Designing a minibinder for a bacterial ribosomal subunit interface protein

Our target is a bacterial ribosomal subunit interface protein, with this sequence: MNIIVSTDHNIEGSAELNTYIESSLSENFERFKGALTRIEVHISDKNGKKAGGSDKHCLLEARVANHQPIVVSHDAETVYKAIDTASDKLLRALDNMAGKMTNHTSPKDLYVEEPSELDEDDI

The starting binder is: SEEERDREQEIEYIRSALASEREEFEELLRLKREGSPEADEAFKELLEDMEFNRRTIDILMRVASPEQRRRIRELREEADRLRRELLESQ

Folding the sequences together gives this model.
Amino acid sequence: MNIIVSTDHNIEGSAELNTYIESSLSENFERFKGALTRIEVHISDKNGKKAGGSDKHCLLEARVANHQPIVVSHDAETVYKAIDTASDKLLRALDNMAGKMTNHTSPKDLYVEEPSELDEDDI
Amino acid sequence: SEEERDREQEIEYIRSALASEREEFEELLRLKREGSPEADEAFKELLEDMEFNRRTIDILMRVASPEQRRRIRELREEADRLRRELLESQ
């Protein structure tokens, strides 16, 4: 799974922040690694120069094999809270996708590492 | 759905961000003509934000409904024009 992090000029990028994001996302989404090819993380500060409120913004785009990408976002008071809550939204969306596949097909197809394009008639 | 509401909020956020970038670009051009030395650093920061927002627009295009796609394309065209104007001003 490829993790890409982008920040606007109001968010000081750091090795510490990048490490947190990569470790947190890799751990949280490990069970989907067979279907997730990429997560793109966009972090910004909506208020830049203003104090208070939920001004840190996190957008996540997950690219899922053979499905339309999933986009979620969240505003929070800190970058870490914005990332964590957006991650929870993405987990719920992926679980819903897997649950729908369980009702029609084997749930293992979402978690299999090999691409399913060779087997488009199997599911 | 949460995902659909998030997409709509992002489209509106980007529209507002591009309007702010346009306003800031025009102010920075004025400061540059007046010889203000801090304008050069502010242009760099503005360009960084333009690139950030352009990447967000690309993400939204990948998940857009047919109705949303026209709106996002218009935002991309403005973003491209603004970036081109900034680079040509340097």

Every structure and outcome here is computed, so statements about binding reflect predicted interface quality, untested by experiment.

We begin with E45→L, F52→S, R55→Q and I59→H, all in the binder's second helix. Predicted affinity is far lower. Originally, E45 rests on target H9, F52 on S6, T7, D8, H42, I43 and S44, R55 on H42, and I59 on E40, H42, L59 and E61. The variant cannot be placed reliably. Losing two hydrophobic anchors is a plausible cause, though the mutations cannot be separated.

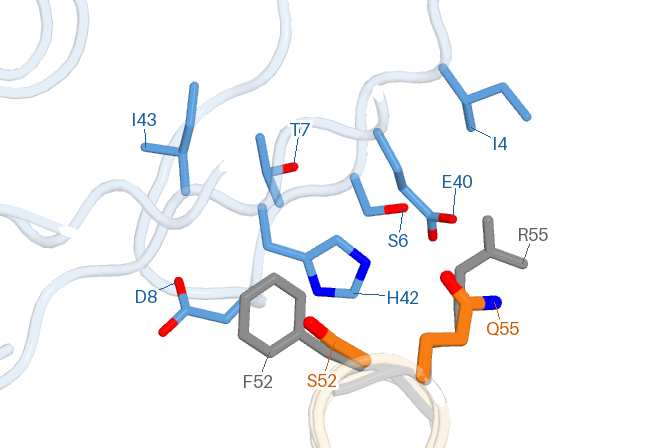
F52→S and R55→Q, overlaid on the earlier pose near target S6, D8 and H42, with old side chains gray, new ones orange and target residues blue. Dashes in these pictures mark polar contacts in a single prediction; only those that persist from model to model count as bonds in the text.

Now take E45→G alone. Predicted affinity is about the same. Glycine gives up most of the contact with target H9, so that contact seems to contribute little. The starting design remains the incumbent, our best so far.

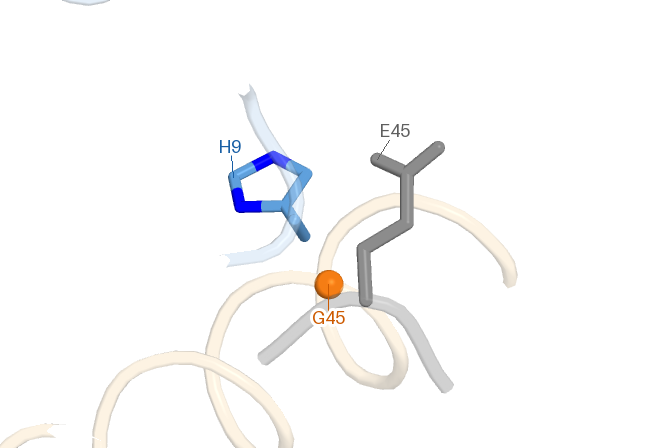
E45→G beside target H9.

R55→M leaves predicted affinity essentially unchanged. Methionine lies against target H42 as arginine did, suggesting that a long side chain serves here even without a charge.

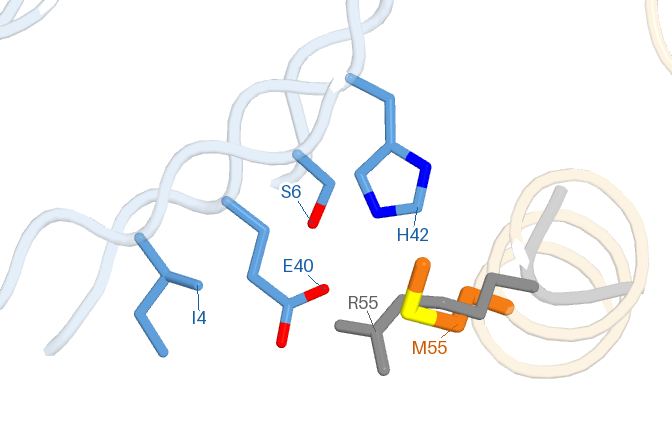
R55→M with target S6, E40 and H42.

Next come D6→S and Y13→F in the first helix, with E45→R and I59→L in the second. Predicted affinity drops sharply. Binder D6 had packed on target V72, hydrogen-bonded to the S73 backbone and formed a salt bridge with K89; serine only grazes S73. Leucine loses target E40 and L59, while F13 keeps K46 and adds H57, and R45 stays on H9. The losses at positions 6 and 59 are the likelier culprits.

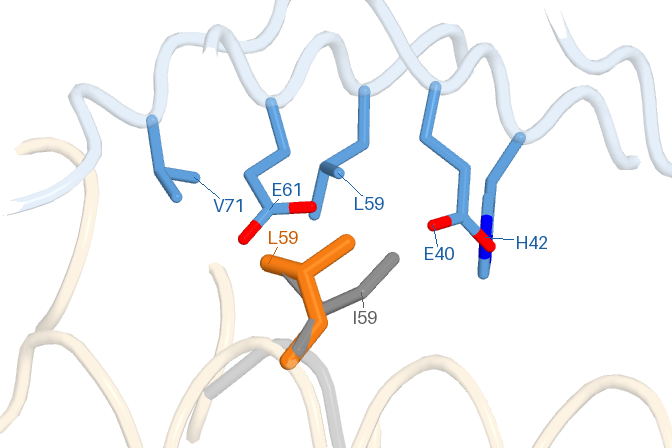
I59→L among target E40, H42, L59 and E61.

With E48→H, in the second helix, predicted affinity is higher. Glutamate hardly reached target H9. Histidine packs against D8 and H9 and hydrogen-bonds to the T7 backbone, while binder Y13 gains contact with target H57. The ring probably suits this loop because it offers a flat surface and a hydrogen bond without adding negative charge near D8. This design becomes the incumbent.

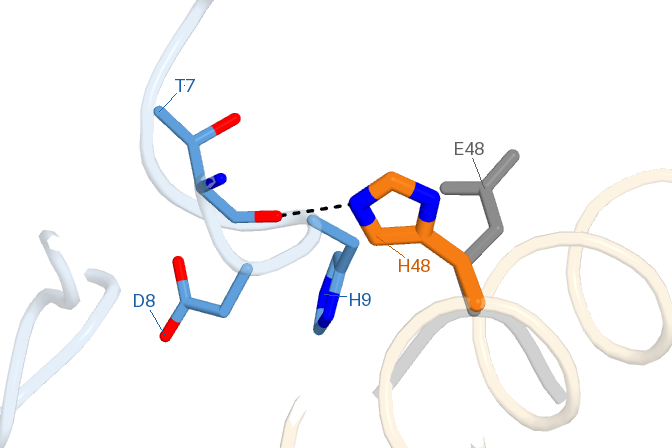
E48→H beside target T7, D8 and H9.

On that background, T56→L makes no real difference to predicted affinity. This second-helix position trades a hydrogen bond to target H42 for packing on H42 and L59. Meanwhile, binder E2 loses its salt bridge to target R92, and D6 its contacts with V72 and S73, so gains and losses may cancel.

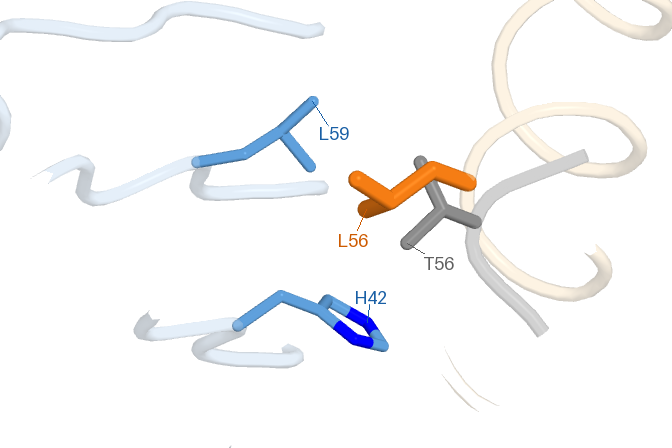
T56→L with target H42 and L59.

Toward the end of that helix, R62→K also holds predicted affinity level. Lysine keeps both the salt bridge to target E61 and the like charge near target R63, as we might expect of a conservative swap.

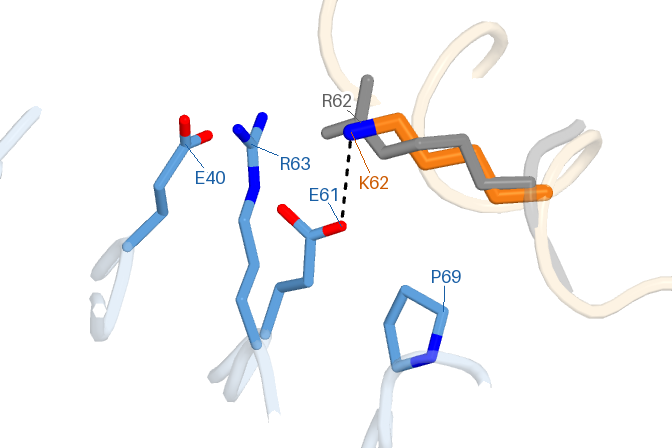
R62→K near target E61 and R63.

Now I59→W, by itself. Predicted affinity is much lower. Tryptophan retains isoleucine's partners and adds hydrogen bonds to target E40 and E61, so its own contacts don't explain the loss. Binder D6 does lose target V72 and S73; perhaps the bulky ring shifts how the helices sit.

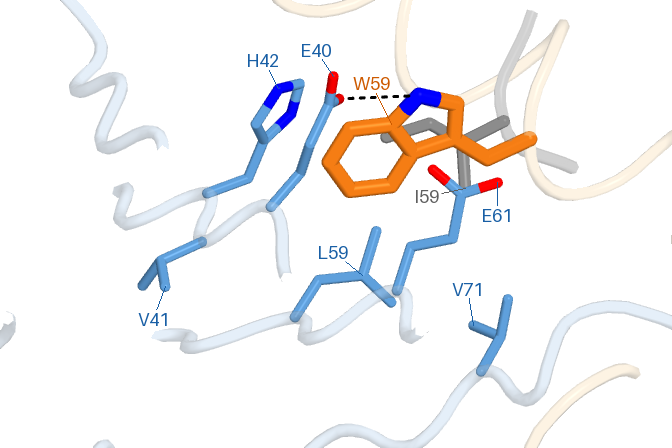
I59→W among target E40, H42, L59 and E61.

The next design combines E10→D, in the first helix, with D49→N, R55→K and I59→L in the second. Predicted affinity falls. The shorter D10 keeps its hydrogen bond to target S73 but loses H57 and L59. N49 holds target H9 with less hydrogen bonding. K55 loses the salt bridge that arginine makes to target E40 in the incumbent, and leucine again misses target L59. The interface thins in several places, so we cannot blame one mutation.

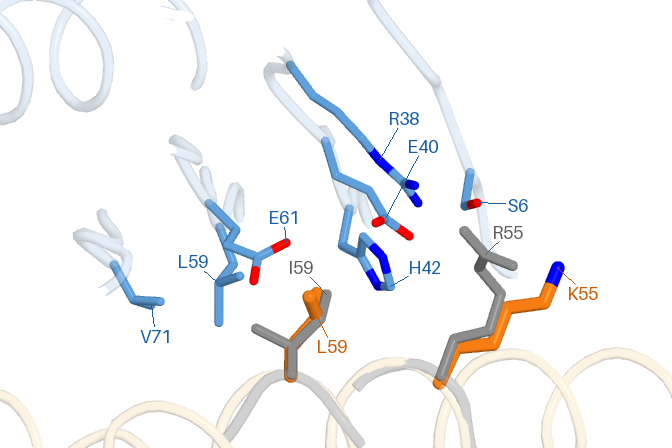
I59→L and R55→K near target E40, H42 and L59.

For E45→D, predicted affinity stays about where it was. Aspartate still rests on target H9, another sign that this position is permissive.

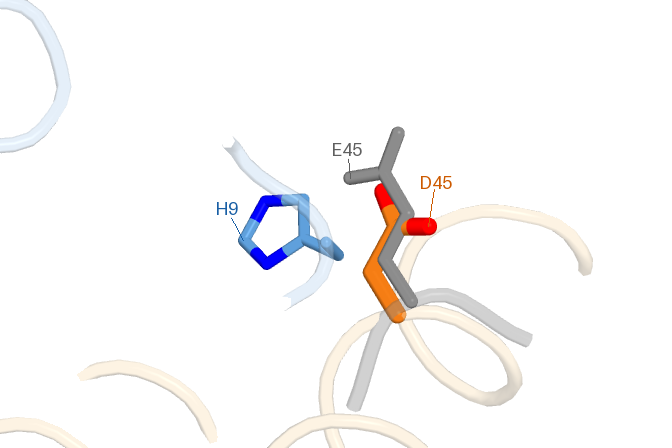
E45→D beside target H9.

Consider E10→Q and S20→R in the first helix, with T56→I and L60→V in the second. Predicted affinity rises. Q10 keeps only the hydrogen bond to target S73. R20 reaches target K46, where serine had no steady partner. I56 replaces a hydrogen bond with packing on target H42 and L59, and V60 just brushes L59. Binder R55 also gains a salt bridge to target E61, and I59 reaches V71. A snugger hydrophobic fit on the target's strands may be responsible, but no mutation is isolated. All four carry forward into the new incumbent.

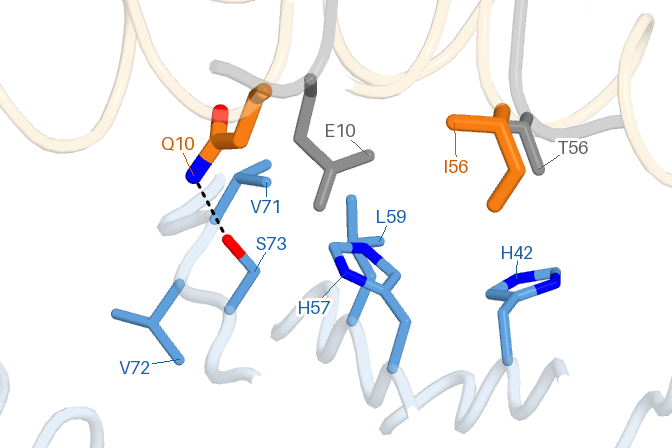
E10→Q and T56→I with target H42, H57, L59 and S73.

From there, E2→Q and Y13→N in the first helix, together with I56→Q and I59→M, give lower predicted affinity. Position 2 loses a marginal contact with target R92. Tyrosine had hydrogen-bonded to target S44 and packed on K46 and H57; asparagine offers only hydrogen bonds to the latter pair. Q56 loses target H42, and M59 exchanges V71 for E40. Replacing ring and branched-chain packing with polar groups probably contributes.

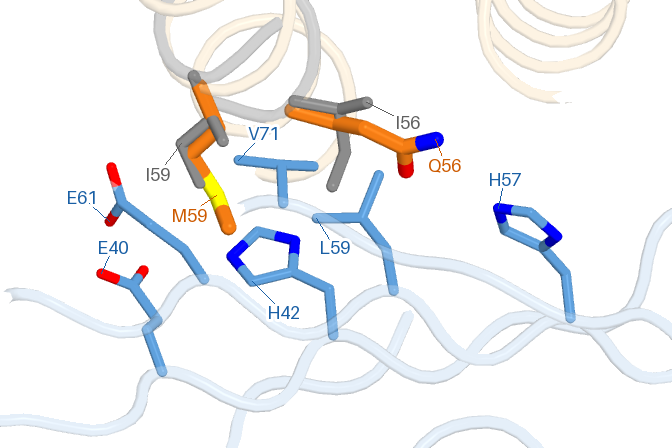
I59→M and I56→Q near target H42, L59 and V71.

Then we have R7→H and R20→H in the first helix, with D49→E and I59→K. Predicted affinity is far lower. Position 7 stays marginal at target V71, and H20 scarcely reaches K46. E49 loses aspartate's hydrogen bonds to target H9, and neighboring binder H48 loses its bond to T7. K59 forms salt bridges with target E40 and E61 but abandons L59 and V71. The new charge pairs apparently cannot make up for these losses.

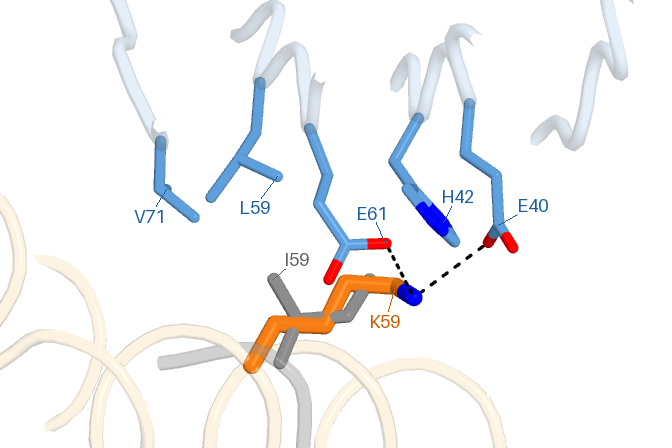
I59→K among target E40, L59, E61 and V71.

Combining Q10→F, E45→T, I56→T and V63→T lowers predicted affinity substantially. F10 swaps the hydrogen bond to target S73 for packing on L59, while T45 stays on H9. T56 loses target L59. T63, at the end of the second helix, keeps target P69 and V71 but loses Q68. The missing hydrogen bond and the more polar packing surface could both matter.

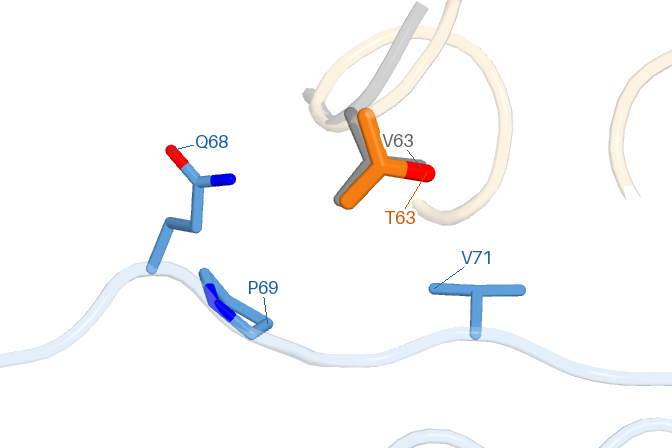
V63→T with target Q68, P69 and V71.

With Q10→W, D49→Y, F52→M and R55→K, predicted affinity is again much lower. W10 keeps the bond to target S73 and adds packing on V71 and V72. But Y49 leaves target H9 for D8, M52 loses H42 and S44, and K55 drops the salt bridges to E40 and E61. Binder H48 also stops packing on D8 and H9. The damage seems concentrated around the second helix.

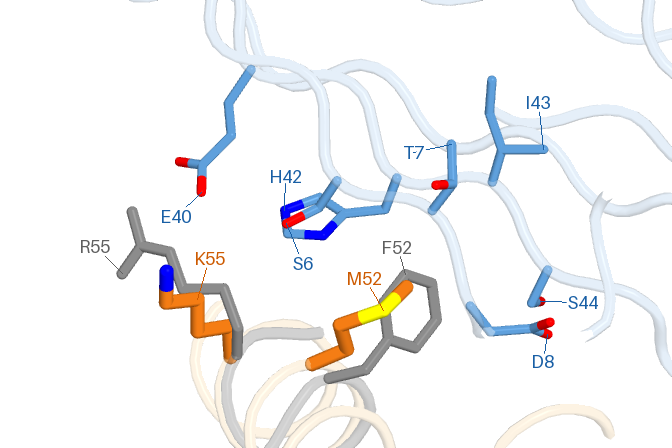
F52→M and R55→K near target D8, E40, H42 and S44.

The design carrying E2→P, Y13→N, H48→E and I59→G shows a large fall in predicted affinity. P2 has no steady partner, and N13 retains only a hydrogen bond to target H57. E48 undoes the earlier gain at T7, D8 and H9. Glycine removes the side chain that covered target H42 and L59, and binder R55 loses its salt bridges. So much lost packing is a likely explanation.

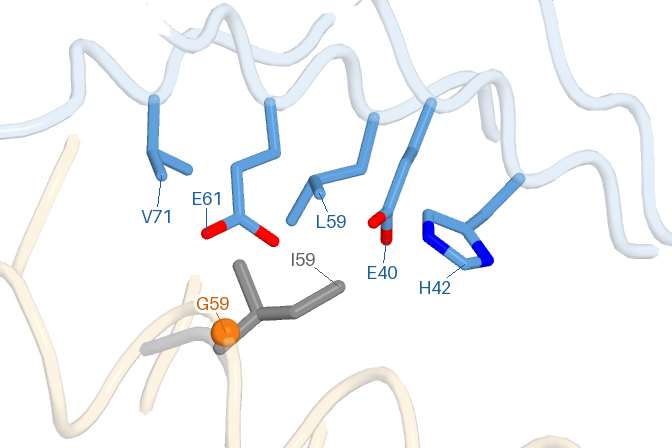
I59→G opposite target H42, L59, E61 and V71.

R20→D alone leaves predicted affinity about the same. Aspartate only skims target K46 and K50, suggesting that arginine's packing on K46 is dispensable.

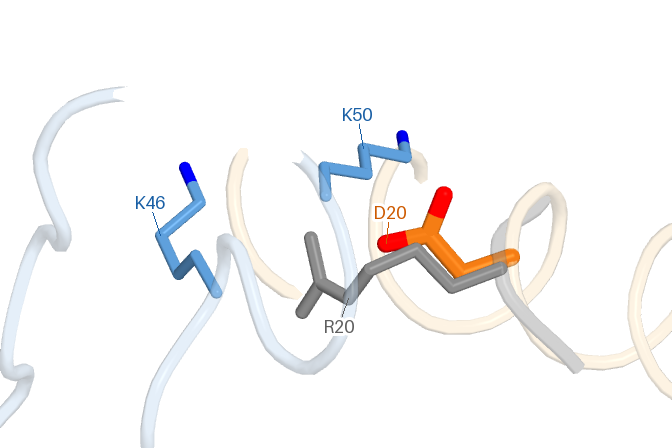
R20→D near target K46 and K50.

Predicted affinity is similarly steady with Q10→D. The hydrogen bond to target S73 survives, and binder R7 gains one to the V71 backbone. In this setting, either an amide or an acid appears adequate.

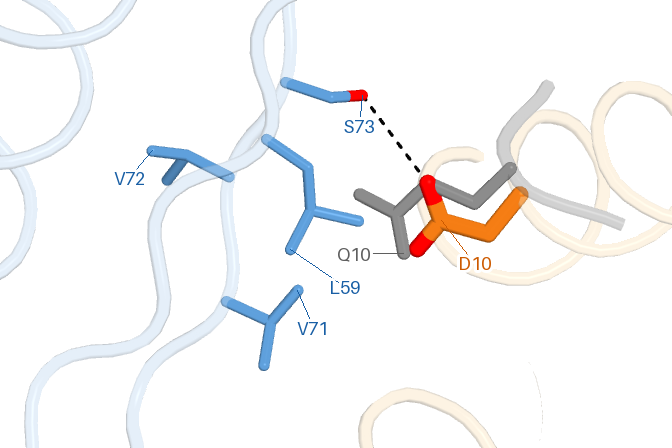
Q10→D near target V71 and S73.

Now E2→S, R20→K, E45→Q and R62→M. Predicted affinity hardly moves. S2 has no steady contact, K20 trades packing on target K46 for a hydrogen bond to the target's D45 backbone, and Q45 stays on H9. M62 loses the salt bridge to target E61 but also removes a like charge near R63, which may balance out.

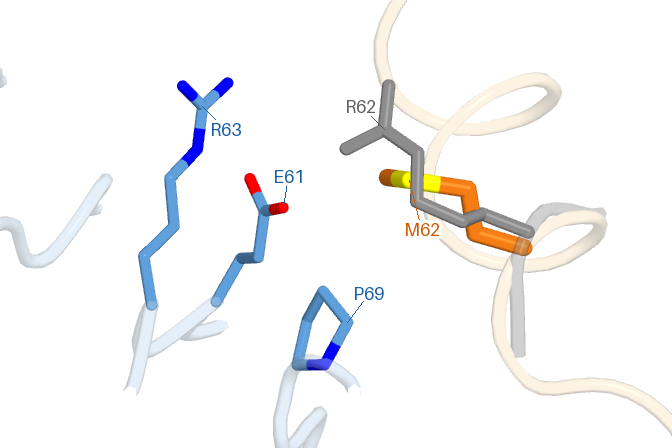
R62→M near target E61, R63 and P69.

The best design overall is therefore the incumbent, carrying E10→Q, S20→R, E48→H, T56→I and L60→V. Its predicted affinity is far higher than the starting binder's, and its interface is modelled with confidence.

Its sequence is: SEEERDREQQIEYIRSALAREREEFEELLRLKREGSPEADEAFKELLHDMEFNRRIIDIVMRVASPEQRRRIRELREEADRLRRELLESQ

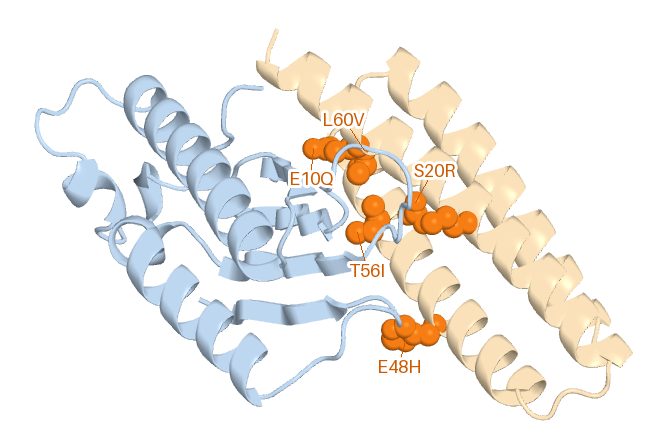
The final complex, with the target pale blue, the binder pale orange and mutated side chains as orange spheres.

So what does this target want? The predictions favor hydrophobic side chains laid along its strands: binder F52 over target S6 to D8 and H42 to S44, I56 and I59 over H42 and L59, and V63 by P69 and V71. Every design that replaces F52 or I59 has lower predicted affinity, though only I59→W is tested alone.

Around that core, they favor histidine at binder position 48, the clearest single gain, and aspartate at 49, both gripping the target's loop at H9. The first helix offers D6 to target K89, a small or medium polar side chain at 10 to S73, and tyrosine at 13 to S44, K46 and H57. Binder R55 pairs with target E40 and E61, although methionine serves in the starting design. Positions 2, 20, 45 and 62 look tolerant.

The predictions argue against extra bulk at 59 and, less directly, against shrinking the hydrophobic anchors, making them polar or enlarging position 49. An added hydrogen bond or salt bridge does not appear to rescue a core that fits poorly.